Side-chain changes in a nanobody against a bacterial YCII-related protein

The starting design was a 120-residue nanobody (VHH) directed at a bacterial YCII-related domain-containing protein. All structures were model-generated, and effects on binding were predicted from them rather than measured.

Target: MKYLALIYSAPDAGPQPDSPEFGPYMAVWQSITDTYTNDGVMVAGEALQPVETATSIRIRNGKTELTDGPFAETKEHLGGFYMFECDTLDDAIRYAKMIPTTEHGTVEVRPIMTFE

Starting design: QVQLQESGGGLVQPGGSLRLSCAASGSISSINVMGWYRQDPGKGRELVALILNNGKTYYAGSVKGRFTISRDNAKNTVYLEMSSLKPEDTAVYYCNAVRRSGGIFFPFFWGQGTQVTVSS

Numbering is sequential along each chain and follows no antibody scheme. The binder's CDR3 reached the target's strands through Ser101, Ile104 and Phe106, while Phe105 and Phe108 lay against the target helix bearing Met26 and Trp29. CDR2 and the framework covered more of that helix, from Phe22 to Gln30. Each variant was made from the best design so far, called the reference, and compared with it.

1. L52M and G102F were made together. Leu52 in CDR2 touched target Pro17 and Phe22, and Gly102 in CDR3 only grazed target Ser9. The pair left a binder predicted to be stronger, and it became the reference. Met52 kept the same partners, while Phe102 reached target Ser9, Pro11, Pro50, Val51 and His77. Filling that space plausibly helped, though neither change was tried alone.

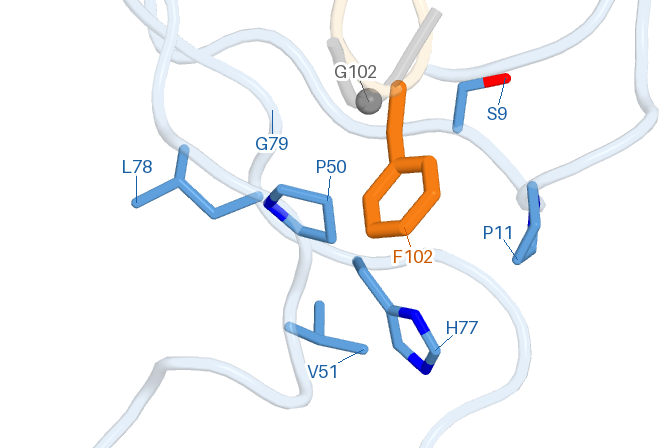
G102F, with the old side chain gray, the new one orange, and target residues including Ser9, Pro11, Pro50, Val51 and His77 blue. These views use one predicted model apiece and draw its polar contacts as dashes; the discussion ignores those that don't recur across predictions.

2. F105K replaced a CDR3 ring that lay against target Tyr25, Met26 and Trp29. Versus the reference, this variant was probably the weaker binder, and it was dropped. Lys105 reached the same residues, but likely at the price of holding a charge against a nonpolar patch.

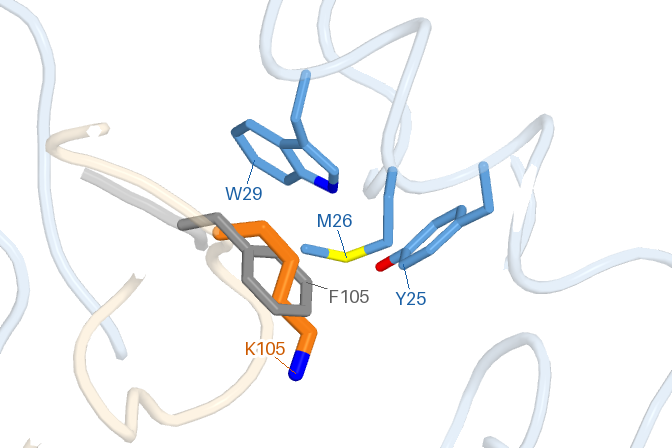
F105K beside target Tyr25, Met26 and Trp29.

3. K56L was combined with F105V. Lys56 in CDR2 had no lasting target contact, and Phe105 touched target Tyr25, Met26 and Trp29. Predicted binding went up, and both changes were carried forward. Leu56 found target Pro17 and Asp18, and Val105 retained Met26 and Trp29. The binder's Val33, Leu47 and Arg100 also gained contacts on the helix, suggesting that a smaller, still nonpolar residue at 105 let its neighbours settle closer.

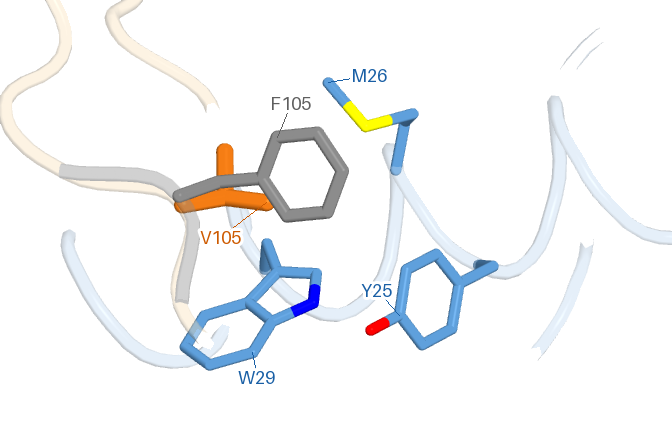
F105V beside target Tyr25, Met26 and Trp29.

4. Y58T and R100P came next. Tyr58 in CDR2 rested on target Gly23 and Pro24, and Arg100 in CDR3 on target Phe22. Relative to the reference, predicted affinity was greatly lowered, and the pair was discarded. The variant could not be placed reliably on the target, so its contacts were unknown. Losing the tyrosine ring or constraining CDR3 with proline could each have contributed.

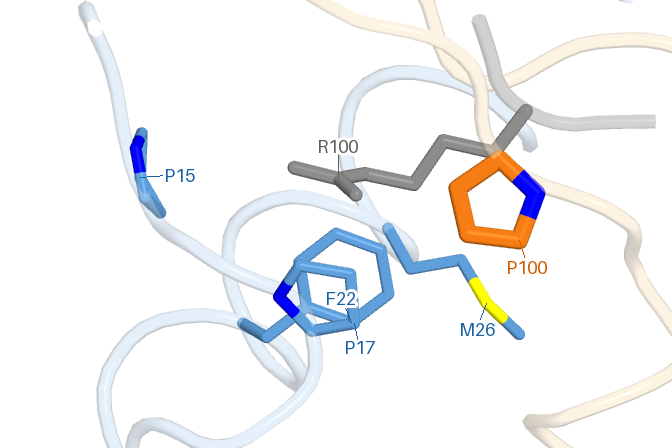
R100P with target Pro15, Pro17, Phe22 and Met26.

5. F106L changed a CDR3 residue touching target Thr33, Gly45 and Tyr82. The resulting binder was predicted to be about as tight as the reference, which stayed in place. Leu106 kept Gly45 and Tyr82 and exchanged Thr33 for Glu46. A sizeable aliphatic side chain apparently covered this surface about as well as phenylalanine.

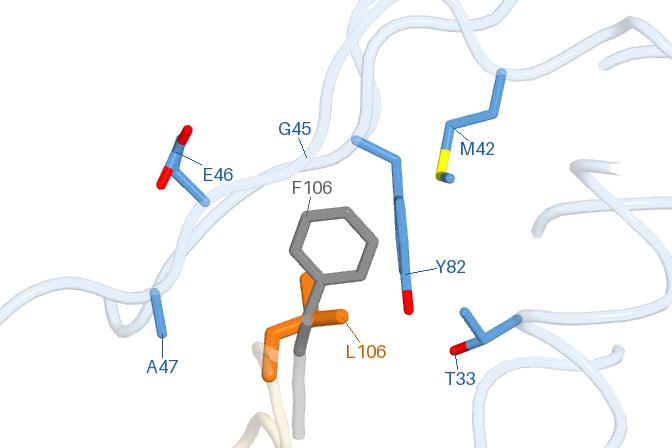
F106L among target Thr33, Gly45, Glu46 and Tyr82.

6. R99N replaced a CDR3 arginine that formed a salt bridge with target Glu46 and touched Ala47. Following this change, the binder was expected to bind more tightly, and it became the reference. Asn99 merely brushed Ala47, while the binder's Phe106 gained target Met42. The contacts did not readily explain the gain, although a salt bridge can fail to repay the cost of stripping water from its charges.

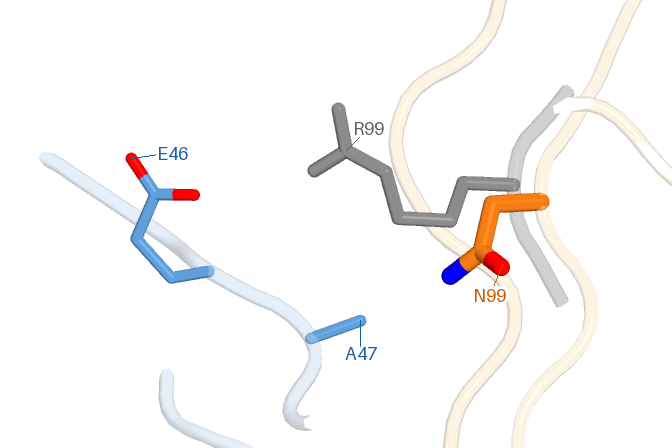
R99N near target Glu46 and Ala47.

7. V105F restored the original ring in place of a valine touching target Met26 and Trp29. It left a binder predicted to be far weaker, so valine stayed. Phe105 added target Tyr25, but the binder's Phe102 lost target Leu78 and its Phe108 lost Thr33. The bulk probably disturbed the seating of the loop. This single change suggested that valine had contributed to the gain in variant 3.

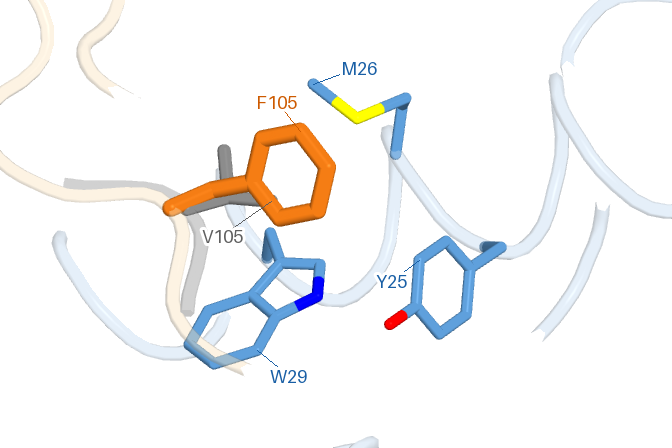
V105F against target Tyr25, Met26 and Trp29.

8. R100E, F102Q and F106W were made together in CDR3. Arg100 touched target Phe22 and hydrogen-bonded to the Pro15 backbone. Phe102 spread over a patch including target Ser9, Pro50, Val51 and Gly79, and Phe106 covered Met42, Gly45, Glu46 and Tyr82. This variant was probably a stronger binder than the reference, and replaced it. Glu100 lay along target Phe22, Tyr25 and Met26. Gln102 hydrogen-bonded to the target backbone at Leu48, Gln49 and Val51, while Trp106 added Ala47 and a hydrogen bond to the Gly45 backbone. Amide and indole groups can satisfy exposed backbone as phenylalanine cannot, which may explain the gain, but no change could be credited individually.

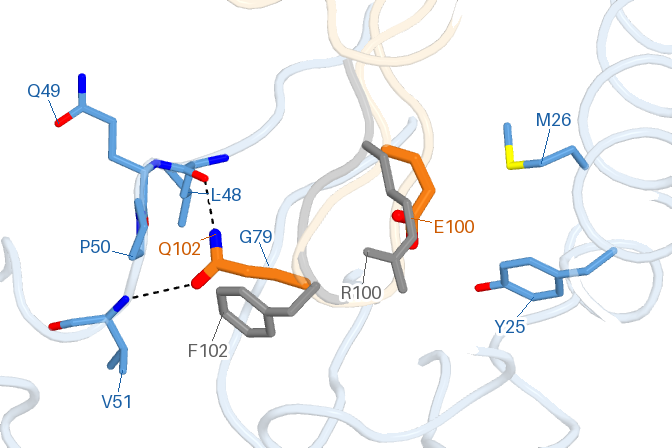
F102Q and R100E with target Tyr25, Met26, Leu48, Gln49 and Val51.

9. I104G and W106G removed two CDR3 side chains. Ile104 sat among target Ile7, Ala47, Gly80, Phe81 and Tyr82, and Trp106 covered the adjoining surface around Gly45. Predicted binding went down, and the reference was kept. Both glycines only skimmed the strands. Lost nonpolar burial and a floppier loop were likely causes.

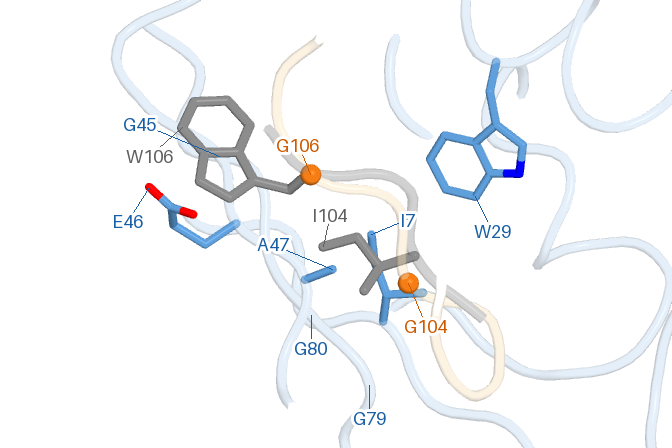
I104G and W106G over target Ile7, Gly45, Glu46, Ala47 and Gly80.

10. L50I and Y58R altered CDR2, where Leu50 touched target Met26 and Tyr58 touched Gly23 and Pro24. Computed affinity was sharply lowered, and neither change was kept. The binder shifted, with Ile50 meeting target Phe22 and Arg58 meeting Ser19 and Pro20. The salt bridge from its framework Arg45 to target Asp34 also broke. The original residues may have held the binder in register on the helix.

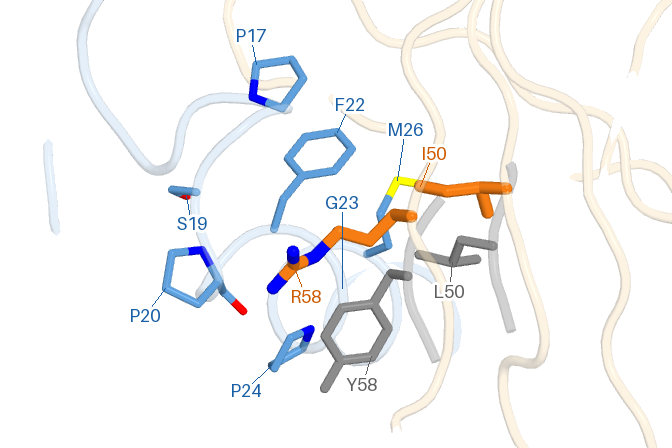
Y58R and L50I with target Ser19, Pro20, Phe22, Gly23, Pro24 and Met26.

11. L50N was paired with N96T. Leu50 touched target Met26, while Asn96, at the base of CDR3, had no persistent partner. The result was predicted to be a much looser binder and was set aside. Asn50 made only glancing contact with target Gly23 and Met26, and Thr96 still made none consistently. A polar amide probably suited the methionine poorly, though an indirect effect of N96T remained possible.

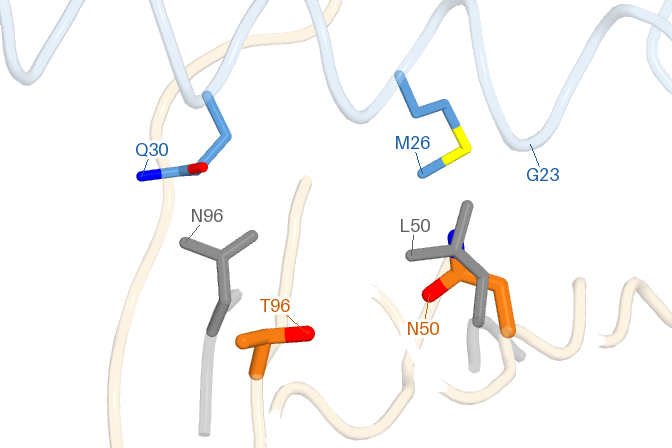
L50N and N96T with target Gly23, Met26 and Gln30.

12. F108H replaced a CDR3 ring resting on target Thr33. After this change, the binder was expected to bind less tightly, so Phe108 stayed. His108 hydrogen-bonded to Thr33 and also reached target Trp29 and Gln30, but the binder's Gln102 lost its bonds to the target backbone. The local gain seemed to come at the expense of the fit elsewhere in the loop.

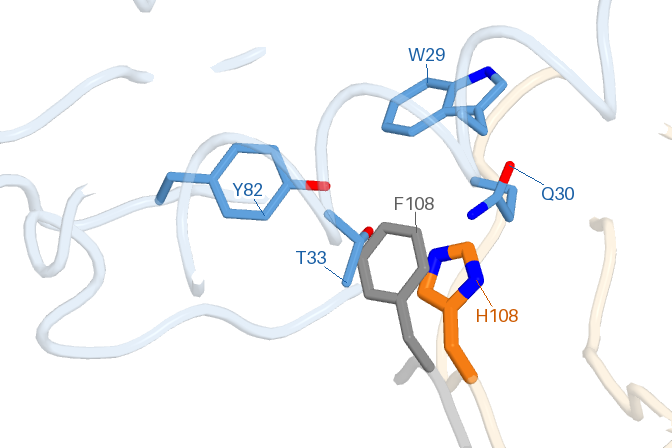
F108H beside target Trp29, Gln30 and Thr33.

13. Q102F and I104E were combined. Gln102 bonded to the target backbone at Leu48, Gln49 and Val51, and Ile104 occupied the site by target Ile7 and Tyr82. The pair left a binder predicted to be much weaker, and it was rejected. No dependable binding arrangement emerged. Since earlier references had accommodated Phe102, a carboxylate in the nonpolar site was the likelier cause.

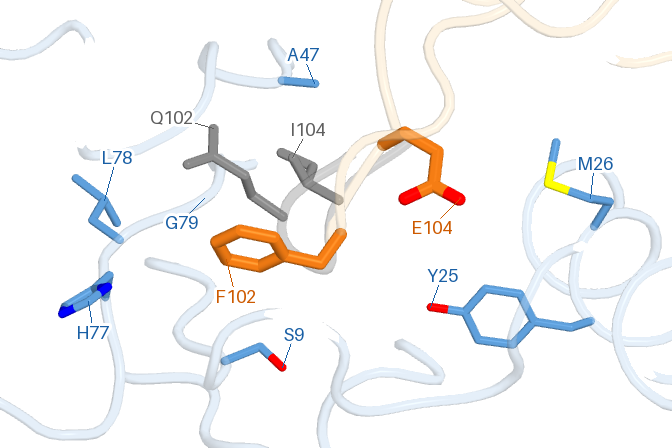
I104E and Q102F with target Ser9, Tyr25, Met26, Ala47, His77 and Gly79.

14. L56S, V105F and W106L were made together. Leu56 touched target Pro17 and Asp18, Val105 touched Met26 and Trp29, and Trp106 covered the strands around Gly45. Versus the reference, this variant was probably the weaker binder, and it was not kept. The binder moved on the target. Ser56 scarcely reached Pro17, Phe105 added target Phe22 and Tyr25, and Leu106 lost Met42 and the Gly45 bond but made a backbone bond with Ala47. Crowding at 105 would fit variant 7, though the other changes may have shared the cost.

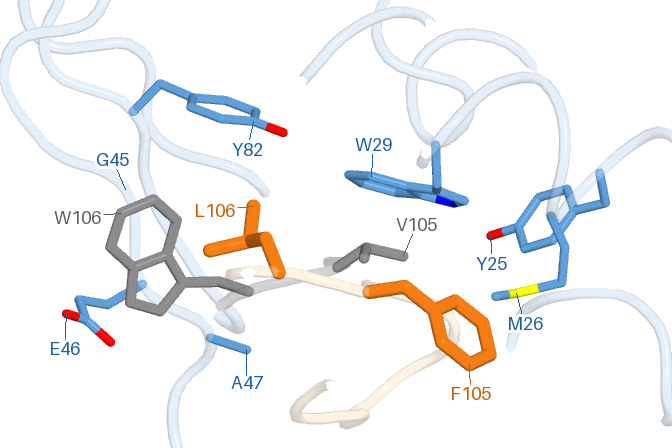
W106L and V105F with target Tyr25, Met26, Trp29, Gly45, Ala47 and Tyr82.

15. L56I accompanied G103H. Leu56 touched target Pro17 and Asp18, and the backbone of Gly103 in CDR3 hydrogen-bonded to target Thr101. Predicted binding went down, and the reference stood. Ile56 kept its partners. His103 kept the Thr101 bond, touched target Gly79 and bonded to Ser9, but the binder's Gln102 lost its bonds to Leu48 and Gln49. A side chain at 103 may have displaced its neighbour.

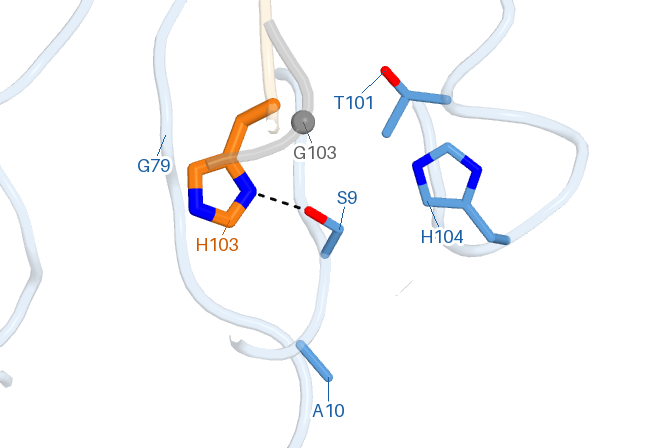
G103H near target Ser9, Gly79 and Thr101.

16. N96T, E100Y and W106R came next. Asn96 had no regular partner, Glu100 lay along target Phe22, Tyr25 and Met26, and Trp106 spanned Met42, Gly45 to Ala47, and Tyr82. Predicted affinity was greatly lowered, and all three were dropped. Thr96 stayed clear of the target, and Tyr100 gave up Met26 while bonding to the Pro15 backbone. Arg106 kept the Gly45 bond but lost Met42 and Glu46. A charged chain may have replaced the broad indole poorly, but its effect was not isolated.

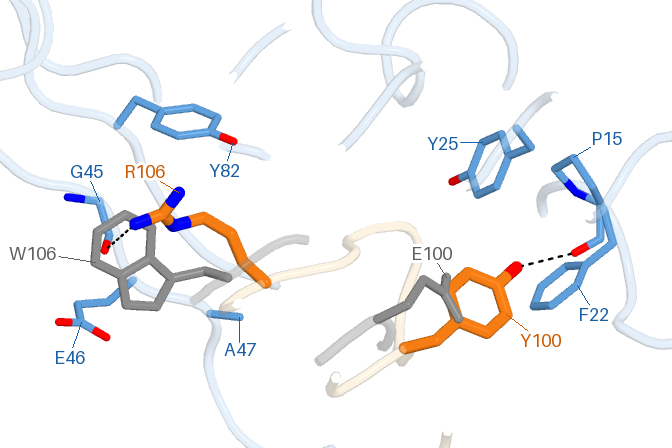
W106R and E100Y with target Pro15, Phe22, Tyr25, Gly45, Ala47 and Tyr82.

17. Y58L changed only the tyrosine lying on target Gly23 and Pro24. The resulting binder was predicted to be far looser than the reference, which was retained. Leu58 touched target Phe22 instead, and the binder's Leu47 lost target Ala27. Glycine leaves the helix backbone exposed, and a flat ring probably fitted over it and the proline better than a branched chain.

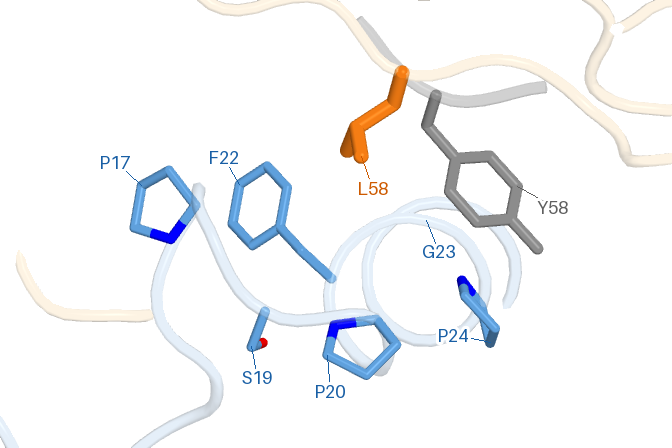
Y58L near target Phe22, Gly23 and Pro24.

18. Y58A was combined with I104Y. Tyr58 covered target Gly23 and Pro24, and Ile104 sat among Ile7, Ala47 and Gly80 to Tyr82. Following these changes, the binder was expected to bind far less tightly, and both were discarded. Ala58 hardly reached Gly23. Tyr104 extended to target Trp29 and Gly79 and bonded to the backbone of Glu46 and Phe81, while the binder's Trp106 lost Ala47. Removing the ring at 58 probably cost binding, leaving the effect of Tyr104 unresolved.

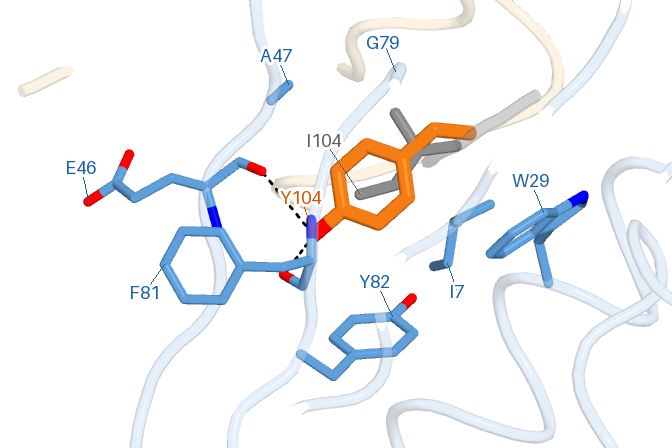
I104Y among target Ile7, Trp29, Glu46, Phe81 and Tyr82.

19. Y58G removed the side chain over target Gly23 and Pro24 altogether. It left a binder predicted to be weaker, and the reference was unchanged. Gly58 held no contact, again pointing to the value of the ring. The contacts did not explain why glycine cost less than leucine.

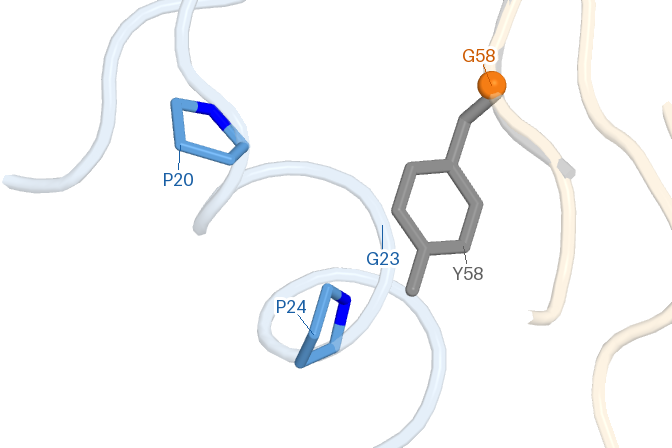
Y58G near target Pro20, Gly23 and Pro24.

The best design was variant 8, carrying L52M, K56L, R99N, R100E, G102Q, F105V and F106W relative to the start. It was predicted to bind far better than the starting design, and its interface was modelled with confidence.

Final design: QVQLQESGGGLVQPGGSLRLSCAASGSISSINVMGWYRQDPGKGRELVALIMNNGLTYYAGSVKGRFTISRDNAKNTVYLEMSSLKPEDTAVYYCNAVNESQGIVWPFFWGQGTQVTVSS

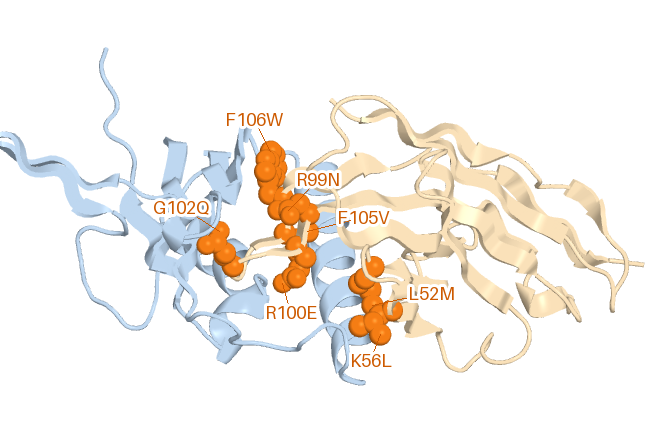
The final complex, with the target pale blue, the binder pale orange, and side chains that differ from the start as orange spheres.

On the target's helix and the loop before it, the predictions favored a flat ring at binder position 58 over Gly23 and Pro24, and a small nonpolar residue at 105 against Met26 and Trp29. The binder's Leu50, Met52, Leu56, Glu100 and Phe108 completed that cover, with support from the framework, including the salt bridge from Arg45 to target Asp34.

On the strands, they favored nonpolar Ile104 by target Ile7 and Tyr82, and a sizeable hydrophobic residue at 106, ideally also able to bond to the Gly45 backbone. They also favored Gln102 bonding to the target backbone at Leu48, Gln49 and Val51, with Gly103 beside it. These preferences came largely from combined changes and were less certain.

The predictions disfavored replacing Tyr58, placing bulk or charge at 105, histidine at 108, and arginine rather than asparagine at 99. More tentatively, they disfavored charge or glycine at 104 and 106, and a polar residue at 50. Added contacts, even hydrogen bonds, were no guarantee of better predicted binding when they unsettled the rest of CDR3.